# Fitting a minibinder to a loop and two helices of S100-G

This site on rat protein S100-G poses a problem of mixed chemistry. Leucines and phenylalanines lie among serines, charged side chains and exposed backbone, across a loop and the neighboring helices. A binder has to cover the greasy parts without stranding polar groups away from water.

Target sequence: SAKKSPEEMKSIFQKYAAKEGDPNQLSKEELKLLIQSEFPSLLKASSTLDNLFKELDKNGDGEVSYEEFEVFFKKLSQ

Starting binder, 84 residues: DLRREVRRLGERSPEMREQADSFLEWLREREGPLSEEERRRALSEVRFLREFYLEKARRASGEEARENLEMAELLAVMARIVAQ

Co-folded model of the target and the binder:
Amino acid sequence: SAKKSPEEMKSIFQKYAAKEGDPNQLSKEELKLLIQSEFPSLLKASSTLDNLFKELDKNGDGEVSYEEFEVFFKKLSQ
Amino acid sequence: DLRREVRRLGERSPEMREQADSFLEWLREREGPLSEEERRRALSEVRFLREFYLEKARRASGEEARENLEMAELLAVMARIVAQ
């Protein structure tokens, strides 16, 4: 499929971050839902998602900012 | 065959089994050969995950490093399947 623009990726982030809590941060559960819904190919293993979240949550506060998410997304989109 | 190797590597830990099973299930859900777009996307995802685990291994030591290297090995075999 076509490569998503930064604006489209921000919209996807906000869609899932707005479900509960701080709309500018993704919780672990929100990140899992985002990945399972928007990137369904191979990232279904719960332990893999846990490891990715842990790596992205650099300050250990249980949330992932858009900036952290954007770095991850760029690597996935090649 | 490469699918048998994925199953064999999956026996090394519960985490590797979960990843191997998820990948094999994804393959079974396909109704035919991967389209060129599906192959490129899946290959990109597998290679990203392999590099992710290799980086974790470089930052770790002892058993943790070994575990991450084994996951990267599994992901390398998965990448070979997708690239066919």

All structures and binding outcomes described here were predicted by computation, and none was measured in an assay.

The starting binder met the target with its second and third helices. Helix 2 ran along target residues S41 to T48, while helix 3 reached from the same loop to target N51, L52, E55, F72, K75 and L76. Each design was made from the baseline, meaning the best design up to that point, and every swap refers to the binder.

## Design 1: E18M+E45N+R59N+E64Q

Versus the starting baseline, E18M+E45N+R59N+E64Q was predicted to bind worse. No reliable pose emerged, so only the old contacts could be read. Binder E18 had hydrogen-bonded to target S46 and S47, binder E45 to the backbone of target L42, and binder R59 had formed a salt bridge with target E55. E64, on binder helix 4, had no lasting contact. Disturbing those polar links probably hurt, but the blame could not be divided.

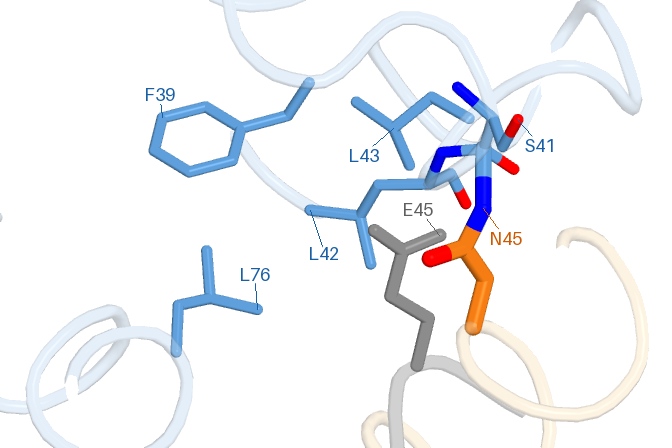
E45N beside target F39, S41, L42, L43 and L76, with the old side chain gray, the new one orange and the target residues blue. In every panel, a dashed line is a polar contact in that particular model; the text follows the consensus of the predictions, so the two can differ.

## Design 2: Q19F+F52L

The predicted effect of Q19F+F52L was unfavorable for binding, and the binder's placement became uncertain. On helix 2, Q19 had hydrogen-bonded to target T48, which a phenylalanine side chain cannot do. On helix 3, F52 had lain against target N51, L52 and E55, and leucine offers less surface there. Either change could account for the loss.

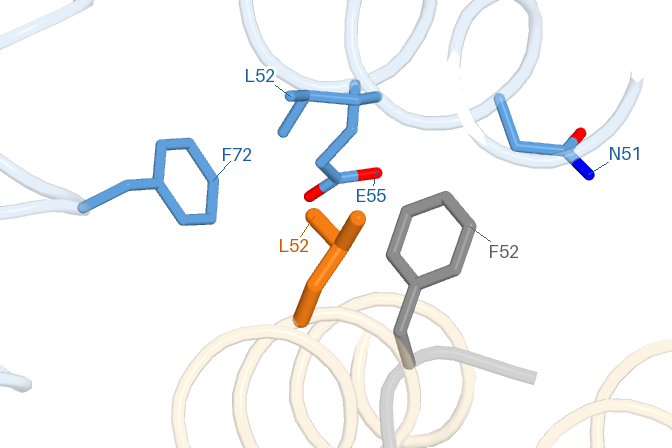
F52L with target N51, L52, E55 and F72.

## Design 3: W26I+E29Q+E37T+Y53N

As far as modelled binding went, W26I+E29Q+E37T+Y53N was detrimental. Binder W26 had covered target S41 and L42, binder E29 had paired with target K44, and binder Y53 had hydrogen-bonded to target N51. Binder E37 had no regular partner. The swaps removed aromatic surface and a complementary charge together, and left no trustworthy structure to show which mattered.

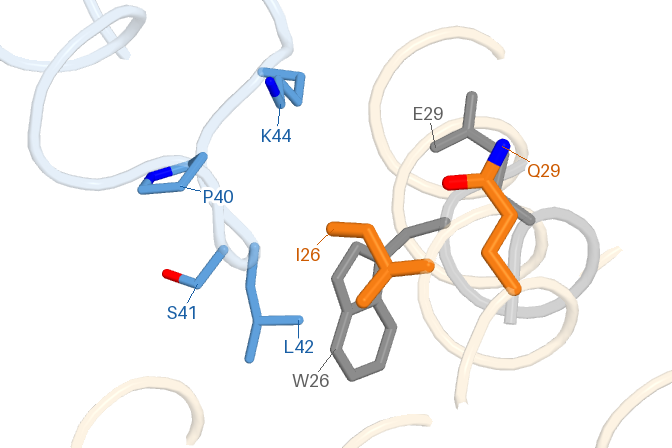
W26I and E29Q near target P40, S41, L42 and K44.

## Design 4: S22V+E45V

Relative to the baseline, S22V+E45V made a better predicted binder, and both swaps were carried forward. On helix 2, S22 had only grazed target K44 and A45, whereas valine settled against both and against L42. On helix 3, V45 traded the glutamate's backbone hydrogen bond for nonpolar contact with target L42 and L43.

Elsewhere, binder Q19 gained a hydrogen bond to the target L42 backbone and binder Y53 to target T48, while binder W26 lost target S41 and binder E29 lost its salt bridge. Better covering of the loop's leucines probably outweighed those losses, though neither valine was tested alone.

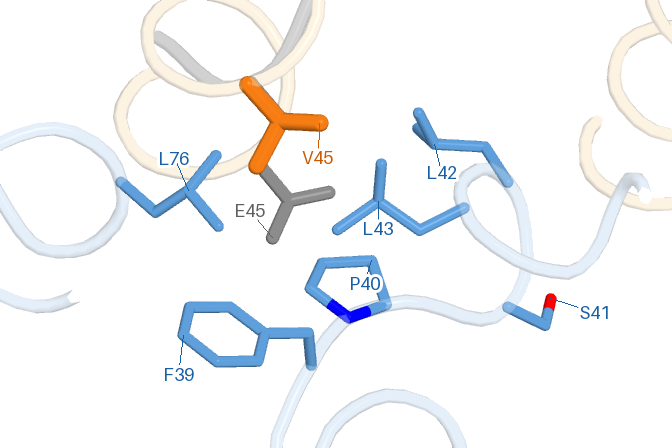
E45V among target F39 to L43 and L76.

## Design 5: E18M

With E18M alone, predicted affinity fell far below the new baseline. The glutamate had rested on target A45 and S46 and hydrogen-bonded to the backbone of S46 and S47 and to the S47 side chain. The methionine variant could not be placed with confidence. These serines begin a target helix, where backbone amides lack partners, so the carboxylate probably served as a cap that methionine could not supply.

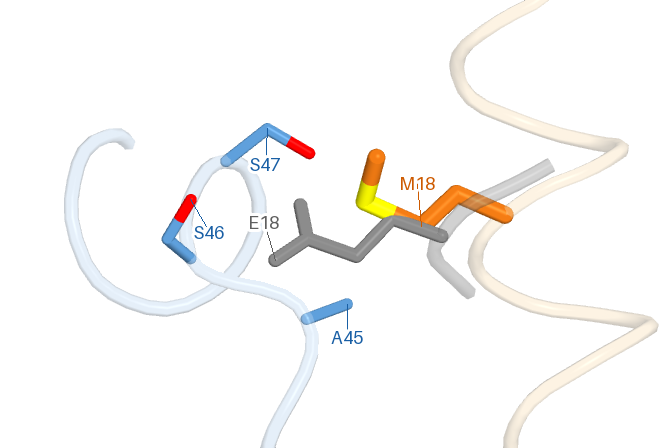
E18M facing target A45, S46 and S47.

## Design 6: W26Y+R40N+A42M+V46W

The computed consequence of W26Y+R40N+A42M+V46W was weakened binding. Binder Y26 touched target S41 in place of L42, and binder N40 lost the arginine's hydrogen bond to the target Q78 backbone. The larger M42 and W46 on helix 3 both leaned on target L42, while binder Q19 and V22 lost their hold on it. Crowding around that leucine may have displaced helix 2, and new hydrogen bonds to target S1 and N51 did not make up the difference.

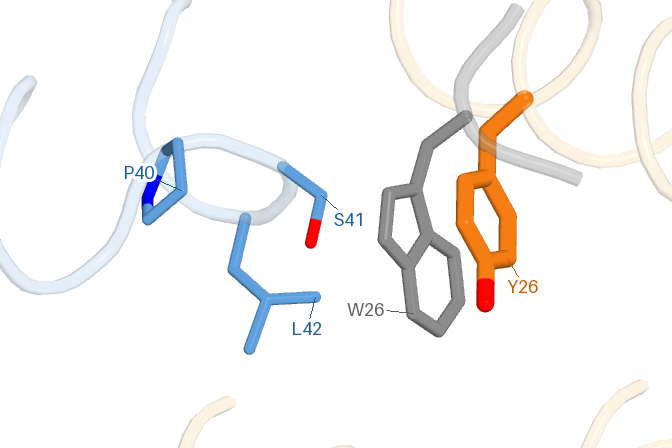
W26Y next to target P40, S41 and L42.

## Design 7: V46A

Versus the baseline, V46A was predicted to bind better, and it was kept. The valine had touched target L42, whereas alanine made no persistent contact, and the only gain was binder Q19 resting on target A45. The contacts explain this poorly. A smaller residue may have let the loop seat more comfortably, which would also fit the poorer showing of the design containing V46W.

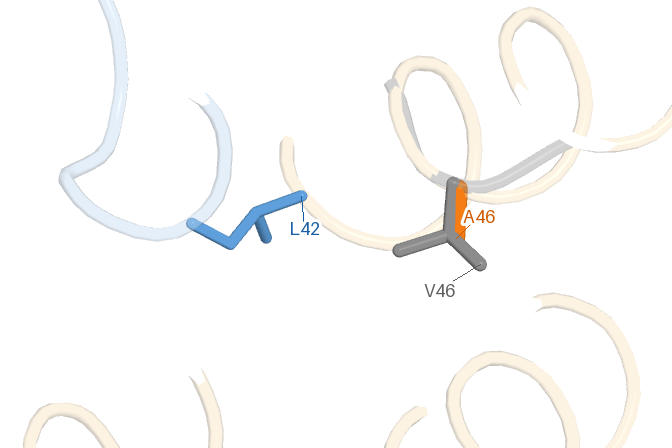
V46A beside target L42.

## Design 8: R40V

R40V had an unfavorable effect on predicted binding. This helix 3 arginine had brushed the target's chain ends at S1, A2 and Q78, and valine sat against S1. Binder W26 and R41 gained contacts with target S41 and S1, respectively. However, binder R41 lost its hydrogen bond to the target E38 backbone, binder V45 left target L76, and binder Q19 left target A45. The cost therefore seemed to be indirect.

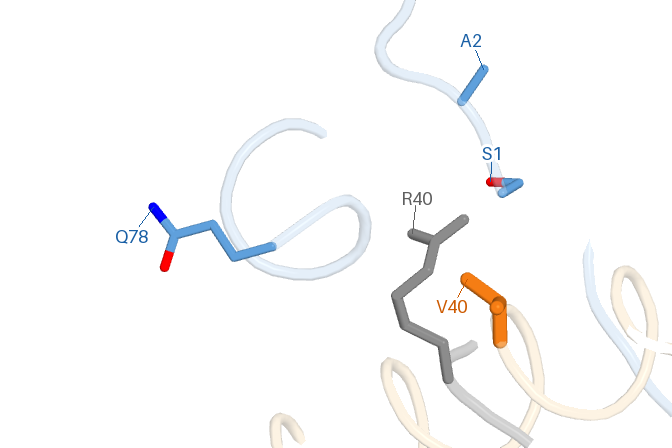
R40V with target S1, A2 and Q78.

## Design 9: E15F+W26Y

For computed binding to the target, E15F+W26Y was detrimental. Both helix 2 positions kept their partners, target S47 and S41 respectively, so the direct contacts said little. Nearby, binder V22 gained target K44 but lost L42, binder Q19 lost target A45, and binder R41 reached target F39 while approaching the like charge of target K4. Looser covering of L42 and charge repulsion were both plausible causes.

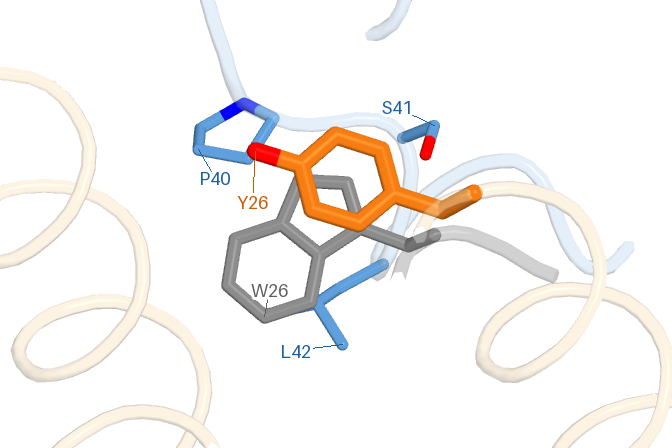
W26Y alongside target P40, S41 and L42.

## Design 10: E5R+K56R

E5R+K56R gave a roughly equivalent predicted binder, so the baseline stayed. Position 5, on binder helix 1, had no stable contact before or after. On helix 3, K56 had skimmed target N51, whereas arginine lay against it and formed a salt bridge with target E55. That brought no clear benefit, perhaps because an exposed ion pair gains little over contact with water.

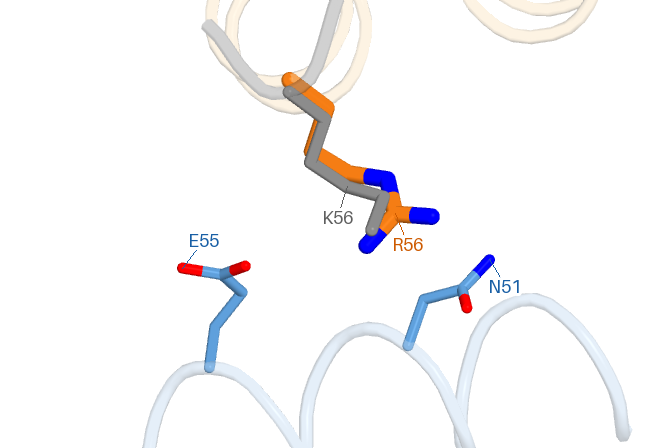
K56R near target N51 and E55.

## Design 11: F48D

After F48D, expected affinity was greatly diminished versus the baseline, and no dependable pose remained. This helix 3 phenylalanine had nestled among target L52, F72, K75 and L76, bridging two target helices. Aspartate removed the ring and offered a charge to a largely hydrophobic patch, probably adding a desolvation penalty to the lost packing.

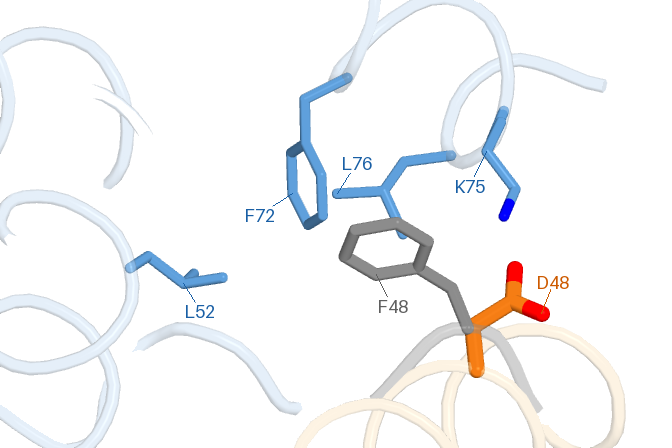
F48D among target L52, F72, K75 and L76.

## Design 12: W26Q+R41K+F52I+Y53T

W26Q+R41K+F52I+Y53T resulted in severely weakened predicted binding, with no convincing arrangement of the complex. Binder W26 had touched target S41, and binder R41 had hydrogen-bonded to the target E38 backbone. Binder F52 had covered target N51, L52 and E55, with its neighbor Y53 bonded to N51. Shrinking these adjacent aromatics was a likely cause, although no swap was isolated.

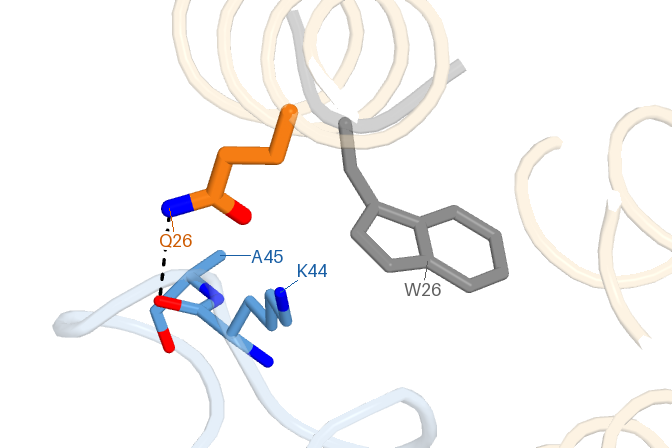
W26Q with target K44 and A45, the old binder superimposed on the new pose.

## Design 13: R30K+E55D+K56R+E67K

Versus the baseline, R30K+E55D+K56R+E67K was modelled to bind better, and all four swaps were carried forward. Only R56 engaged the target, lying against N51 and hydrogen-bonding to it where lysine had hardly reached. Binder positions 30, 55 and 67, in a loop, helix 3 and helix 4, had no sustained contact in either form. Since K56R had brought no gain alongside E5R, it could not take the credit alone. The other swaps may have helped through overall charge or by reorienting the arginine.

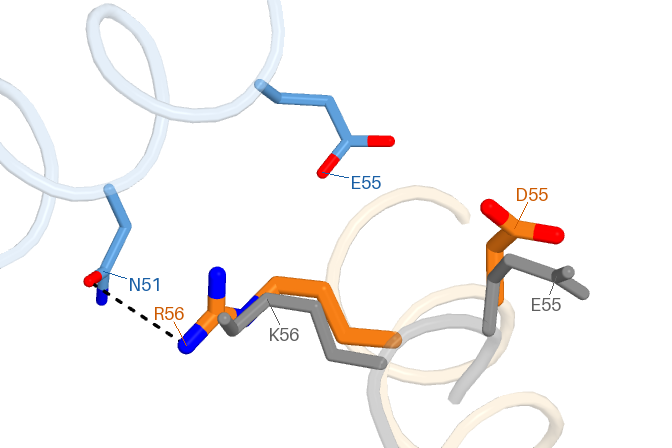
Binder swaps K56R and E55D opposite target N51 and E55.

## Design 14: Q19F+V45L+F52S+R59N

As far as predicted binding went, Q19F+V45L+F52S+R59N was highly detrimental, and the new contacts could not be established. The swaps removed the side chains that had hydrogen-bonded to target L42 and T48, covered target L52 and paired with target E55. They also enlarged binder V45, which had fitted among target P40, L42, L43 and L76. With so much changed, leucine's own effect stayed unknown.

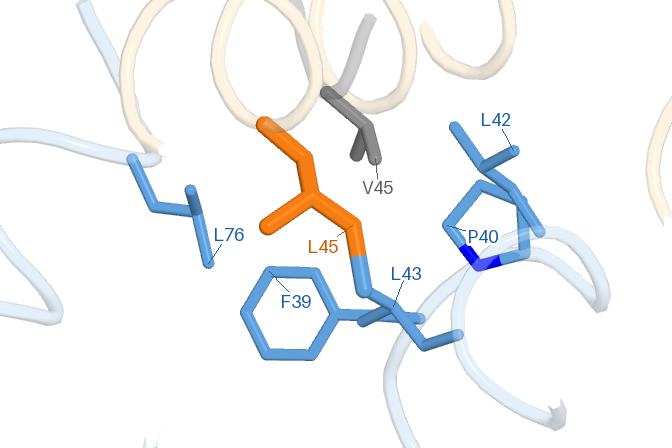
V45L with target F39, P40, L42, L43 and L76.

## Design 15: V45E+A83E

Relative to the baseline, V45E+A83E made a poorer predicted binder. Position 83, on binder helix 4, stayed out of the interface. The restored E45 hydrogen-bonded to target S41 and the L42 backbone, but lay among target F39, L42, L43 and L76. Binder Y53 and R56 also lost their hydrogen bonds to target N51. Burying a carboxylate probably cost more than its new bonds returned, in agreement with design 4, although each comparison included a second swap.

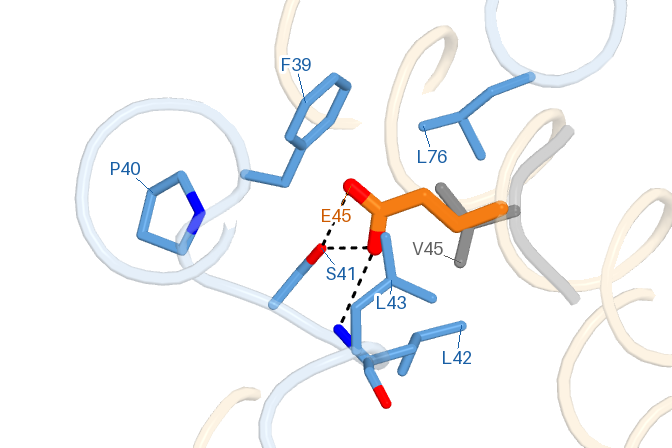
V45E amid target F39 to L43 and L76.

## The final design

The best was design 13, which carried S22V+R30K+E45V+V46A+E55D+K56R+E67K relative to the start. It was predicted to bind far better than the starting binder, with moderate confidence in the modelled interface.

Final sequence: DLRREVRRLGERSPEMREQADVFLEWLREKEGPLSEEERRRALSVARFLREFYLDRARRASGEEARKNLEMAELLAVMARIVAQ

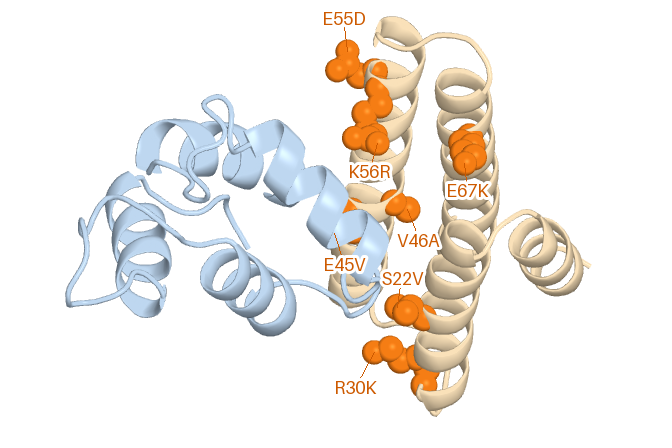
The whole final complex, with the target pale blue, the binder pale orange and the side chains that differ from the start as orange spheres.

## What the predictions favor

The clearest preferences, each resting on a single swap, were for binder E18 at the start of the target helix at S46 and S47, binder F48 in the hydrophobic patch around target F72 and L76, and a small residue at binder position 46. Valines at binder positions 22 and 45 were favored as a pair around target L42, alongside the untested nonpolar contacts of binder F23 and L49.

Evidence from combined swaps, which is weaker, favored keeping binder Q19 as a hydrogen-bonding partner for target T48, aromatics at binder positions 52 and 53, and arginines at 56 and 59 facing target N51 and E55. At the rim, every design that replaced binder W26 or R40 fared worse.

The predictions argued against putting an acid at binder position 48 or, probably, 45, against crowding target L42 with large side chains, and against trading hydrogen-bonding residues on helix 2 for large greasy ones. Extra hydrogen bonds and salt bridges did not by themselves ensure better predicted binding.